Student: The target is a putative pterin-4-alpha-carbinolamine dehydratase from Archaea: MSSLEKLASEKSIERKGIPPMTKKEAEPLLQVLHGWTLSDGSIEKEFQFKSYLAGLDFAYSVGKIAEEQDHHPDILIRWRRVKLTLSTHSVKGLSQNDFIVAAKSEVKYRETSPG

The starting binder is a nanobody, numbered sequentially along its chain: QVQLVESGGGLVQPGGSLRLSCAASGFTSPSDRVDTMGWFRQAPGQGLEAVAAIIIFLDTTYYADSVKGRFTISRDNSKNTLYLQMNSLRAEDTAVYYCAASKLMFLTDPSSFDYWGQGTLVTVSS

Here is the predicted structure of the unmutated complex.
Amino acid sequence: MSSLEKLASEKSIERKGIPPMTKKEAEPLLQVLHGWTLSDGSIEKEFQFKSYLAGLDFAYSVGKIAEEQDHHPDILIRWRRVKLTLSTHSVKGLSQNDFIVAAKSEVKYRETSPG
Amino acid sequence: QVQLVESGGGLVQPGGSLRLSCAASGFTSPSDRVDTMGWFRQAPGQGLEAVAAIIIFLDTTYYADSVKGRFTISRDNSKNTLYLQMNSLRAEDTAVYYCAASKLMFLTDPSSFDYWGQGTLVTVSS
Repeated sequence: MSSLEKLASEKSIERKGIPPMTKKEAEPLLQVLHGWTLSDGSIEKEFQFKSYLAGLDFAYSVGKIAEEQDHHPDILIRWRRVKLTLSTHSVKGLSQNDFIVAAKSEVKYRETSPG
Repeated sequence: QVQLVESGGGLVQPGGSLRLSCAASGFTSPSDRVDTMGWFRQAPGQGLEAVAAIIIFLDTTYYADSVKGRFTISRDNSKNTLYLQMNSLRAEDTAVYYCAASKLMFLTDPSSFDYWGQGTLVTVSS
């Protein structure tokens, strides 16, 4: 299994009383994701599609992942583009759950939009 | 229950090499699972410094800027052992080195590590 698939196989578990991940902690996980960018307290990526409806289908699939993991990205749907933004309010920044859901979304995108 | 035991410390000349080992045992339940293992060091009169760490299931590594290119962290899953290969040693690498493990994917904050070894002394001196 690739590092992306290994990360995507983890479960998002709420943890209280932990600090947010630092930039140095987030950077190695960002290398696993490819194409995701770090902003102040969040990670994000915009995905491209051949049709508007393909973007909606992807957004719905991400929504199902979010419900299963109890960890929900912001999903911005545009003309043939969908942007995901992830952060963890309980730690006021990034947690490993943000990277787990991002990885699951990335695997879903690759399954439905290969090459 | 979970125990980390370091070995391999000692006296070495500047420019020399050492290999530290950390034997991990006592993982008897799912709640003992760790996501990160790593090495911290403490020089006389200083606080703990994160040296190197690995997120176990990803093989993703972290290195302090002061050791990049000189130190290599690795694992032997079959022996449940963590290693730190230290090359091109300098006097400022003199410290007690601790193996540590975290139930989370943290790399550098000592307060986020759940299990600690006893430490092994590395002295780099002519």

Tutor: All structures and binding effects here are computed predictions, not measurements.

Student: Would the binder bind better or worse after changing its phenylalanine 57 to arginine?

Tutor: Worse, by prediction. In CDR2, Phe57 rests against the target's Lys6 and Glu10, while the arginine variant cannot be placed reliably. The ring probably suits the hydrocarbon stems of those charged residues better than another charge does. The start remains our template, the best design so far.

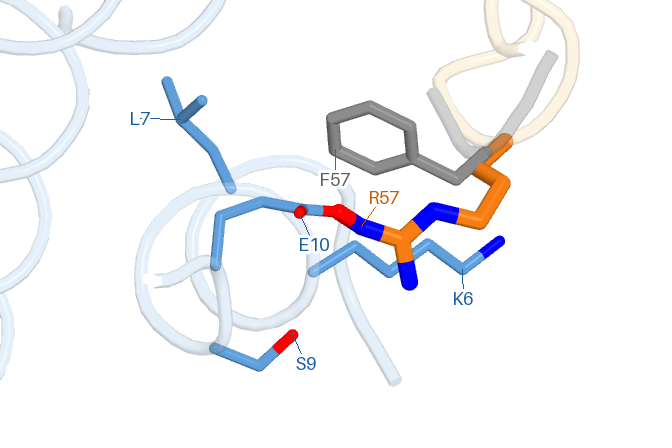
Phenylalanine 57 to arginine near target Lys6 and Glu10, with the old side chain gray, the new one orange and target residues blue. Dashes in these pictures mark polar contacts in a single prediction; the discussion ignores those that don't recur across predictions.

Student: How would you rate leucine 104 to isoleucine?

Tutor: Neutral, the predictions suggest. This CDR3 residue keeps its contact with target Arg15 but loses Ile18, as does the binder's Phe106. Touching Ile18 seems dispensable, and the template stays.

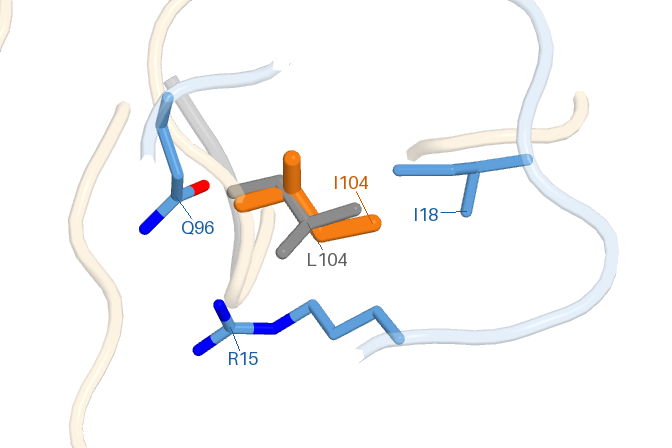
Leucine 104 to isoleucine, beside target Arg15 and Ile18.

Student: Any binding benefit from phenylalanine 106 to serine?

Tutor: No benefit or harm is expected. The CDR3 ring lies against target Ile18, Pro19 and Met21, whereas serine hydrogen-bonds to Glu25. That polar contact may offset the lost packing. Serine is not adopted.

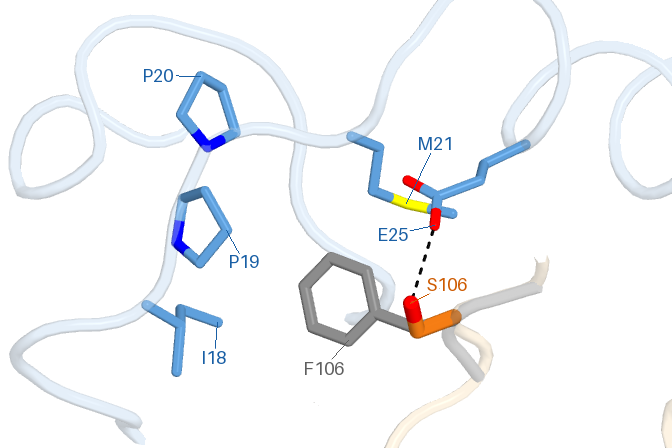
Phenylalanine 106 to serine, with target Ile18, Pro19, Met21 and Glu25.

Student: Better or worse with phenylalanine 106 to histidine?

Tutor: Better, as modelled. Histidine gives up target Ile18 but keeps Pro19 and Met21 and reaches Glu25. A polar ring plausibly suits this boundary between nonpolar and acidic surface. His106 joins the template.

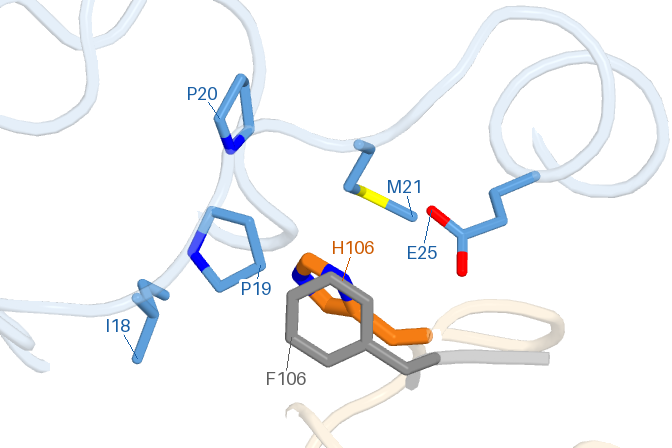
Phenylalanine 106 to histidine, with target Pro19, Met21 and Glu25.

Student: How does tyrosine 62 to alanine rate?

Tutor: Harmful, according to the prediction. Tyr62 in CDR2 leans on target Lys24, while alanine makes no lasting contact. The binder's Met105 picks up target Leu29, but that apparently cannot make up for removing a large ring. Tyrosine stays.

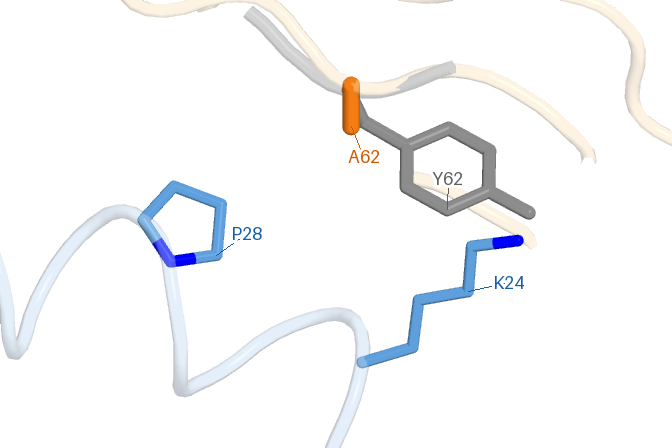
Tyrosine 62 to alanine, near target Lys24 and Pro28.

Student: Does binding gain from methionine 105 to leucine?

Tutor: No predicted gain, and no loss. In CDR3, leucine trades target Leu7 for Leu29, keeping both the packing and the backbone hydrogen bond with Gln96. Binder Leu58 also reaches target Val32, and binder Asp114 forms a salt bridge with target Arg15. These shifts seem to balance, and the template keeps methionine.

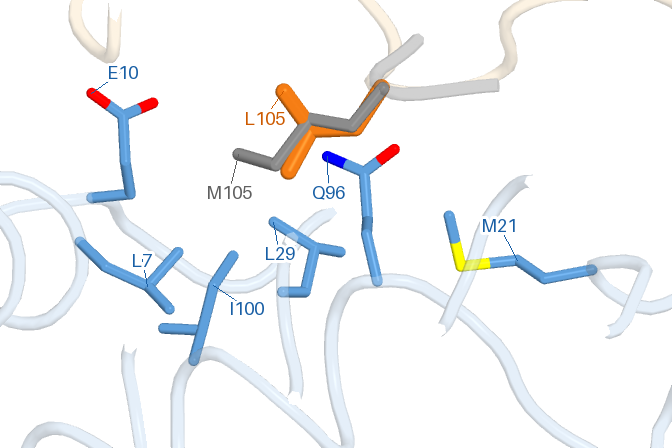
Methionine 105 to leucine, among target Leu7, Leu29 and Gln96.

Student: Would tyrosine 62 to tryptophan strengthen or weaken binding?

Tutor: Neither, it is expected to be similar. Tryptophan only grazes target Lys24, and the binder's framework Asp65 loses its salt bridge to that lysine, while binder Met105 gains target Leu29. Given alanine's result, having an aromatic ring may matter more than close contact with Lys24. The template is unchanged.

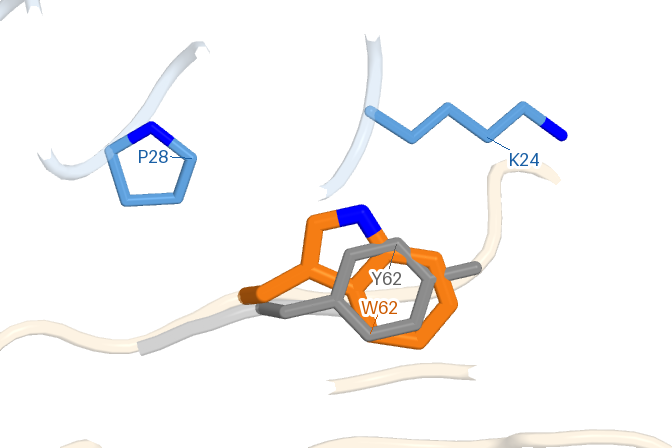
Tyrosine 62 to tryptophan, near target Lys24 and Pro28.

Student: What is your rating of aspartate 109 to threonine?

Tutor: Beneficial, the predictions indicate. Asp109 in CDR3 merely brushes target Pro19 and Glu25. Threonine settles against Pro19 and makes backbone and side-chain hydrogen bonds to Glu25, although binder Asp65 loses its bridge to target Lys24. A hydroxyl probably suits the acidic Glu25 better than a second negative charge does. Thr109 is carried forward.

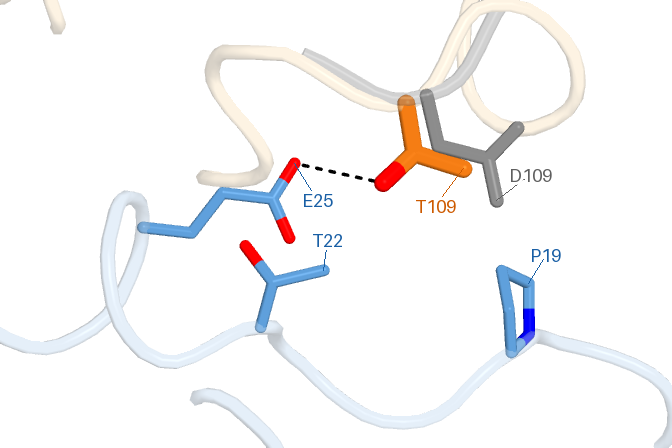
Aspartate 109 to threonine, beside target Pro19, Thr22 and Glu25.

Student: Any benefit from leucine 107 to lysine?

Tutor: None, it's a large predicted liability. Leu107 in CDR3 nestles against target Glu25 and Pro28, with a backbone hydrogen bond to Glu25. Lysine leaves no dependable binding arrangement. Despite the nearby acid, this spot seems to need nonpolar packing, so leucine stays.

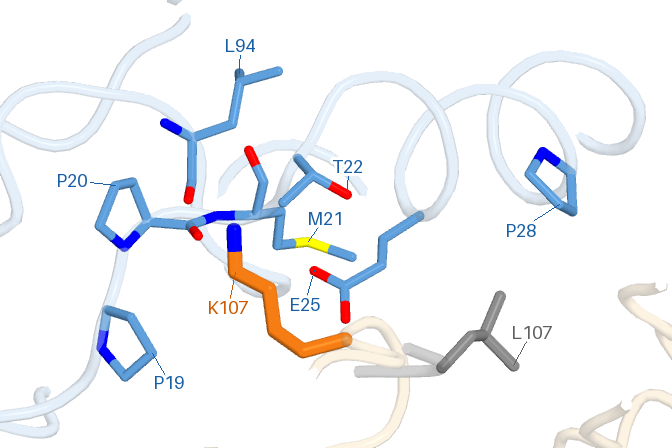
Leucine 107 to lysine, overlaid on the earlier design's pose, with target Glu25 and Pro28.

Student: Would the binder do better or worse with serine 112 to alanine?

Tutor: Far better, by prediction. Ser112 in CDR3 hardly reaches target Pro19, whereas alanine sits against it. The binder's His106 also switches from packing against Pro19 to hydrogen-bonding with its backbone. A methyl group likely matches the proline ring better than a hydroxyl does. Ala112 enters the template.

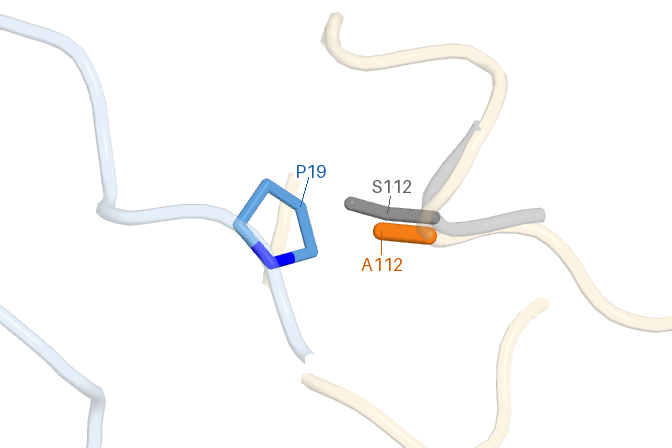
Serine 112 to alanine, next to target Pro19.

Student: How would you judge threonine 109 to lysine?

Tutor: Very harmful, as computed. Lysine still touches target Pro19 but loses the hydrogen bonds to Glu25. Binder His106 loses its bond to Pro19, and binder Leu58 leaves target Lys6 and Leu7. Since threonine outranks both aspartate and lysine, compact hydrogen bonding seems to count for more than charge. Thr109 stays.

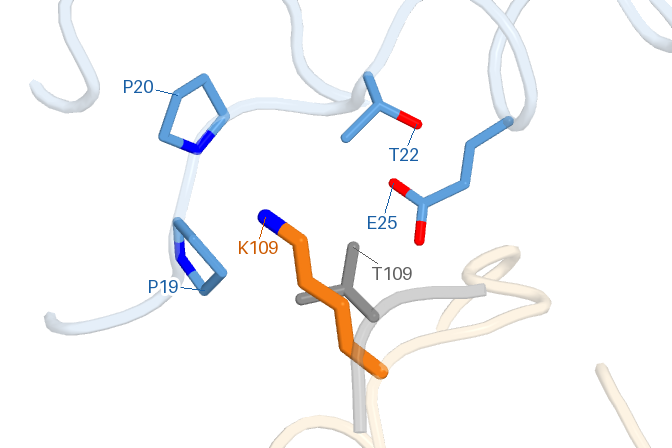
Threonine 109 to lysine, beside target Pro19 and Glu25.

Student: Is anything gained from threonine 108 to serine?

Tutor: Nothing gained or lost in predicted binding. Either residue at this CDR3 position lies against target Glu25 and makes backbone and side-chain hydrogen bonds to it. Threonine's extra methyl appears unimportant, though the template retains it.

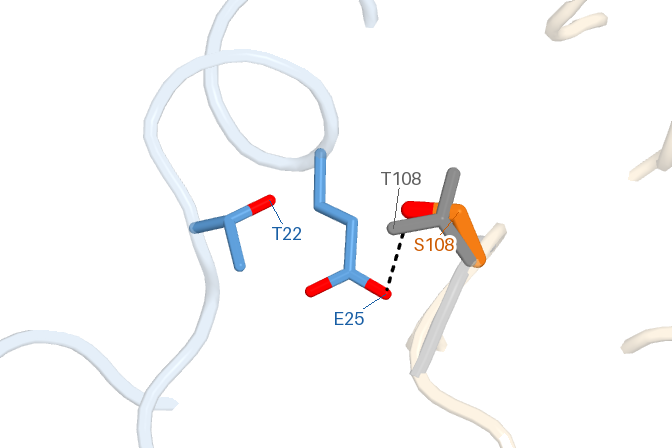
Threonine 108 to serine, beside target Thr22 and Glu25.

Student: Better or worse after methionine 105 to isoleucine?

Tutor: Far worse, the prediction says. Isoleucine swaps target Leu7 for Leu29 and holds on to Gln96, while binder His106 gains packing with target Pro19 and a hydrogen bond to Glu25. Leucine makes the same swap harmlessly in an earlier template, so the contacts don't explain this. Branching next to the backbone may fit poorly. Methionine stays.

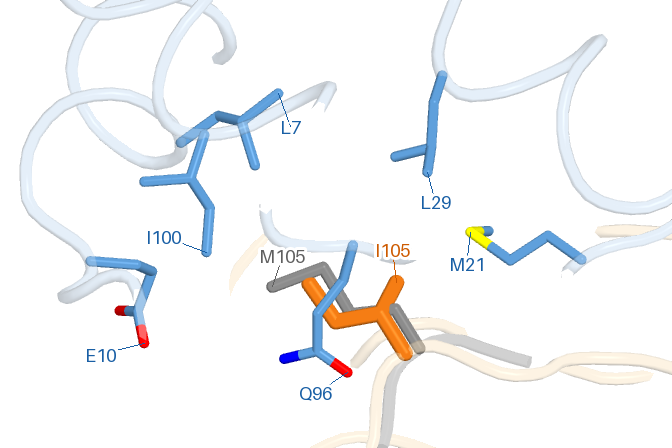
Methionine 105 to isoleucine, among target Leu7, Leu29 and Gln96.

Student: How does tyrosine 62 to phenylalanine rate?

Tutor: Most likely neutral, as modelled. Both rings rest on target Lys24, so the hydroxyl looks unnecessary, which fits a general preference for an aromatic residue here. The template keeps tyrosine.

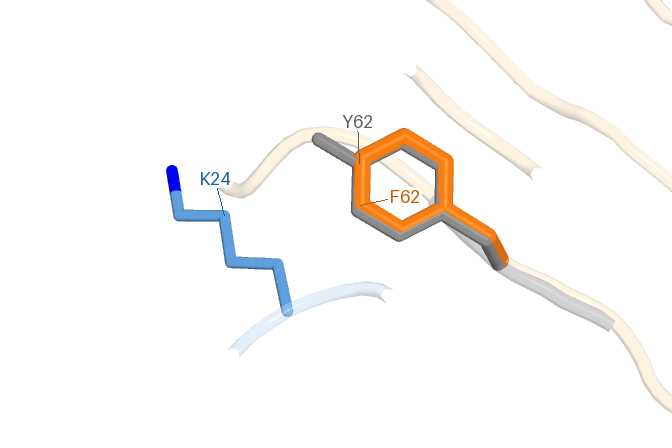
Tyrosine 62 to phenylalanine, next to target Lys24.

Student: Any binding benefit from isoleucine 55 to threonine?

Tutor: None, it's expected to be a severe liability. Ile55 in CDR2 meets target Leu29, while threonine finds no steady partner. Binder Leu107 and Ala112 also part from target Pro28 and Pro19, respectively. Salt bridges form from binder Asp65 to target Lys24 and from binder Asp114 to target Arg15, but they apparently cannot replace the nonpolar contacts. Isoleucine stays.

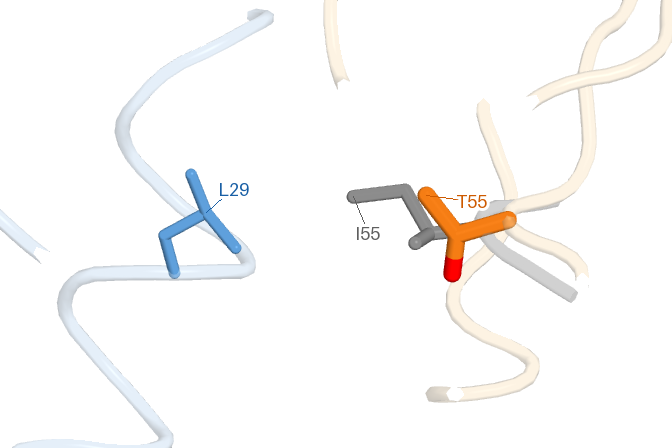
Isoleucine 55 to threonine, next to target Leu29.

Student: Would binding be better or worse with leucine 58 to glutamate?

Tutor: Much worse, by prediction. Leu58 in CDR2 fits against Ser3, Lys6 and Leu7 on a target helix, and the glutamate variant has no trustworthy placement. Burying a charge there probably costs more than Lys6 could repay. Leucine stays.

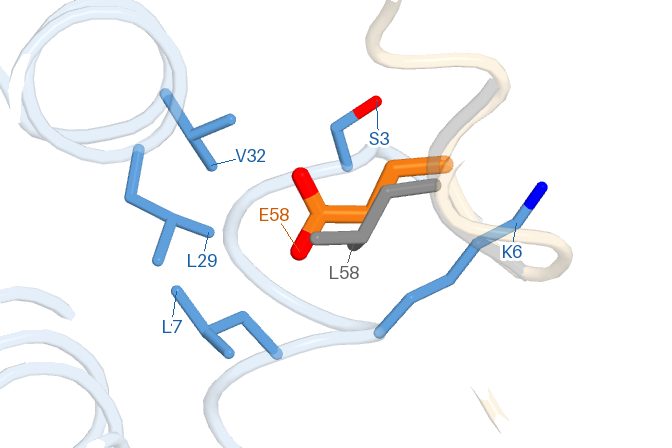
Leucine 58 to glutamate, overlaid on the earlier design's pose, with target Ser3, Lys6 and Leu7.

Student: Which variant ranks highest overall?

Tutor: The one combining phenylalanine 106 to histidine, aspartate 109 to threonine and serine 112 to alanine. It is predicted to bind far better than the start, with a confidently modelled interface: QVQLVESGGGLVQPGGSLRLSCAASGFTSPSDRVDTMGWFRQAPGQGLEAVAAIIIFLDTTYYADSVKGRFTISRDNSKNTLYLQMNSLRAEDTAVYYCAASKLMHLTTPSAFDYWGQGTLVTVSS

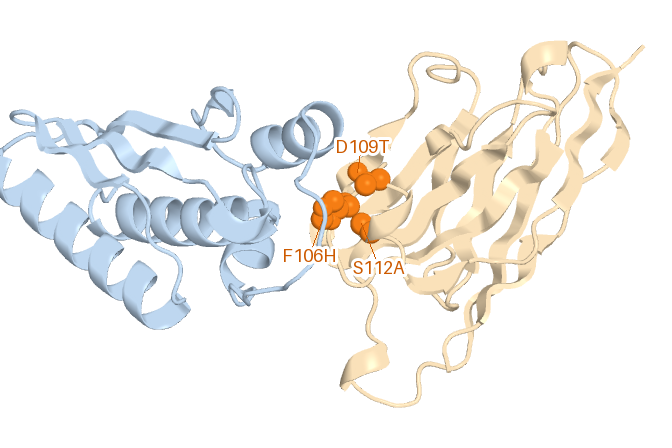
The final complex, with the target pale blue, the binder pale orange and side chains that differ from the start as orange spheres.

Student: So what does this target want from a binder?

Tutor: In CDR2, the predictions favor nonpolar side chains against the target's helices: Ile55 on Leu29, and Phe57 and Leu58 around Lys6 and Leu7. Binder position 62 prefers an aromatic ring to alanine.

In CDR3, they favor methionine or leucine at 105 and leucine at 107, along with a close fit around target Pro19 and Glu25. That fit comes from histidine at 106, small hydroxyl-bearing residues at 108 and 109, and alanine at 112. Position 104 accepts leucine or isoleucine.

They argue against threonine at 55, isoleucine at 105, and charged residues at 57, 58, 107 or 109, even where the target offers an opposite charge nearby.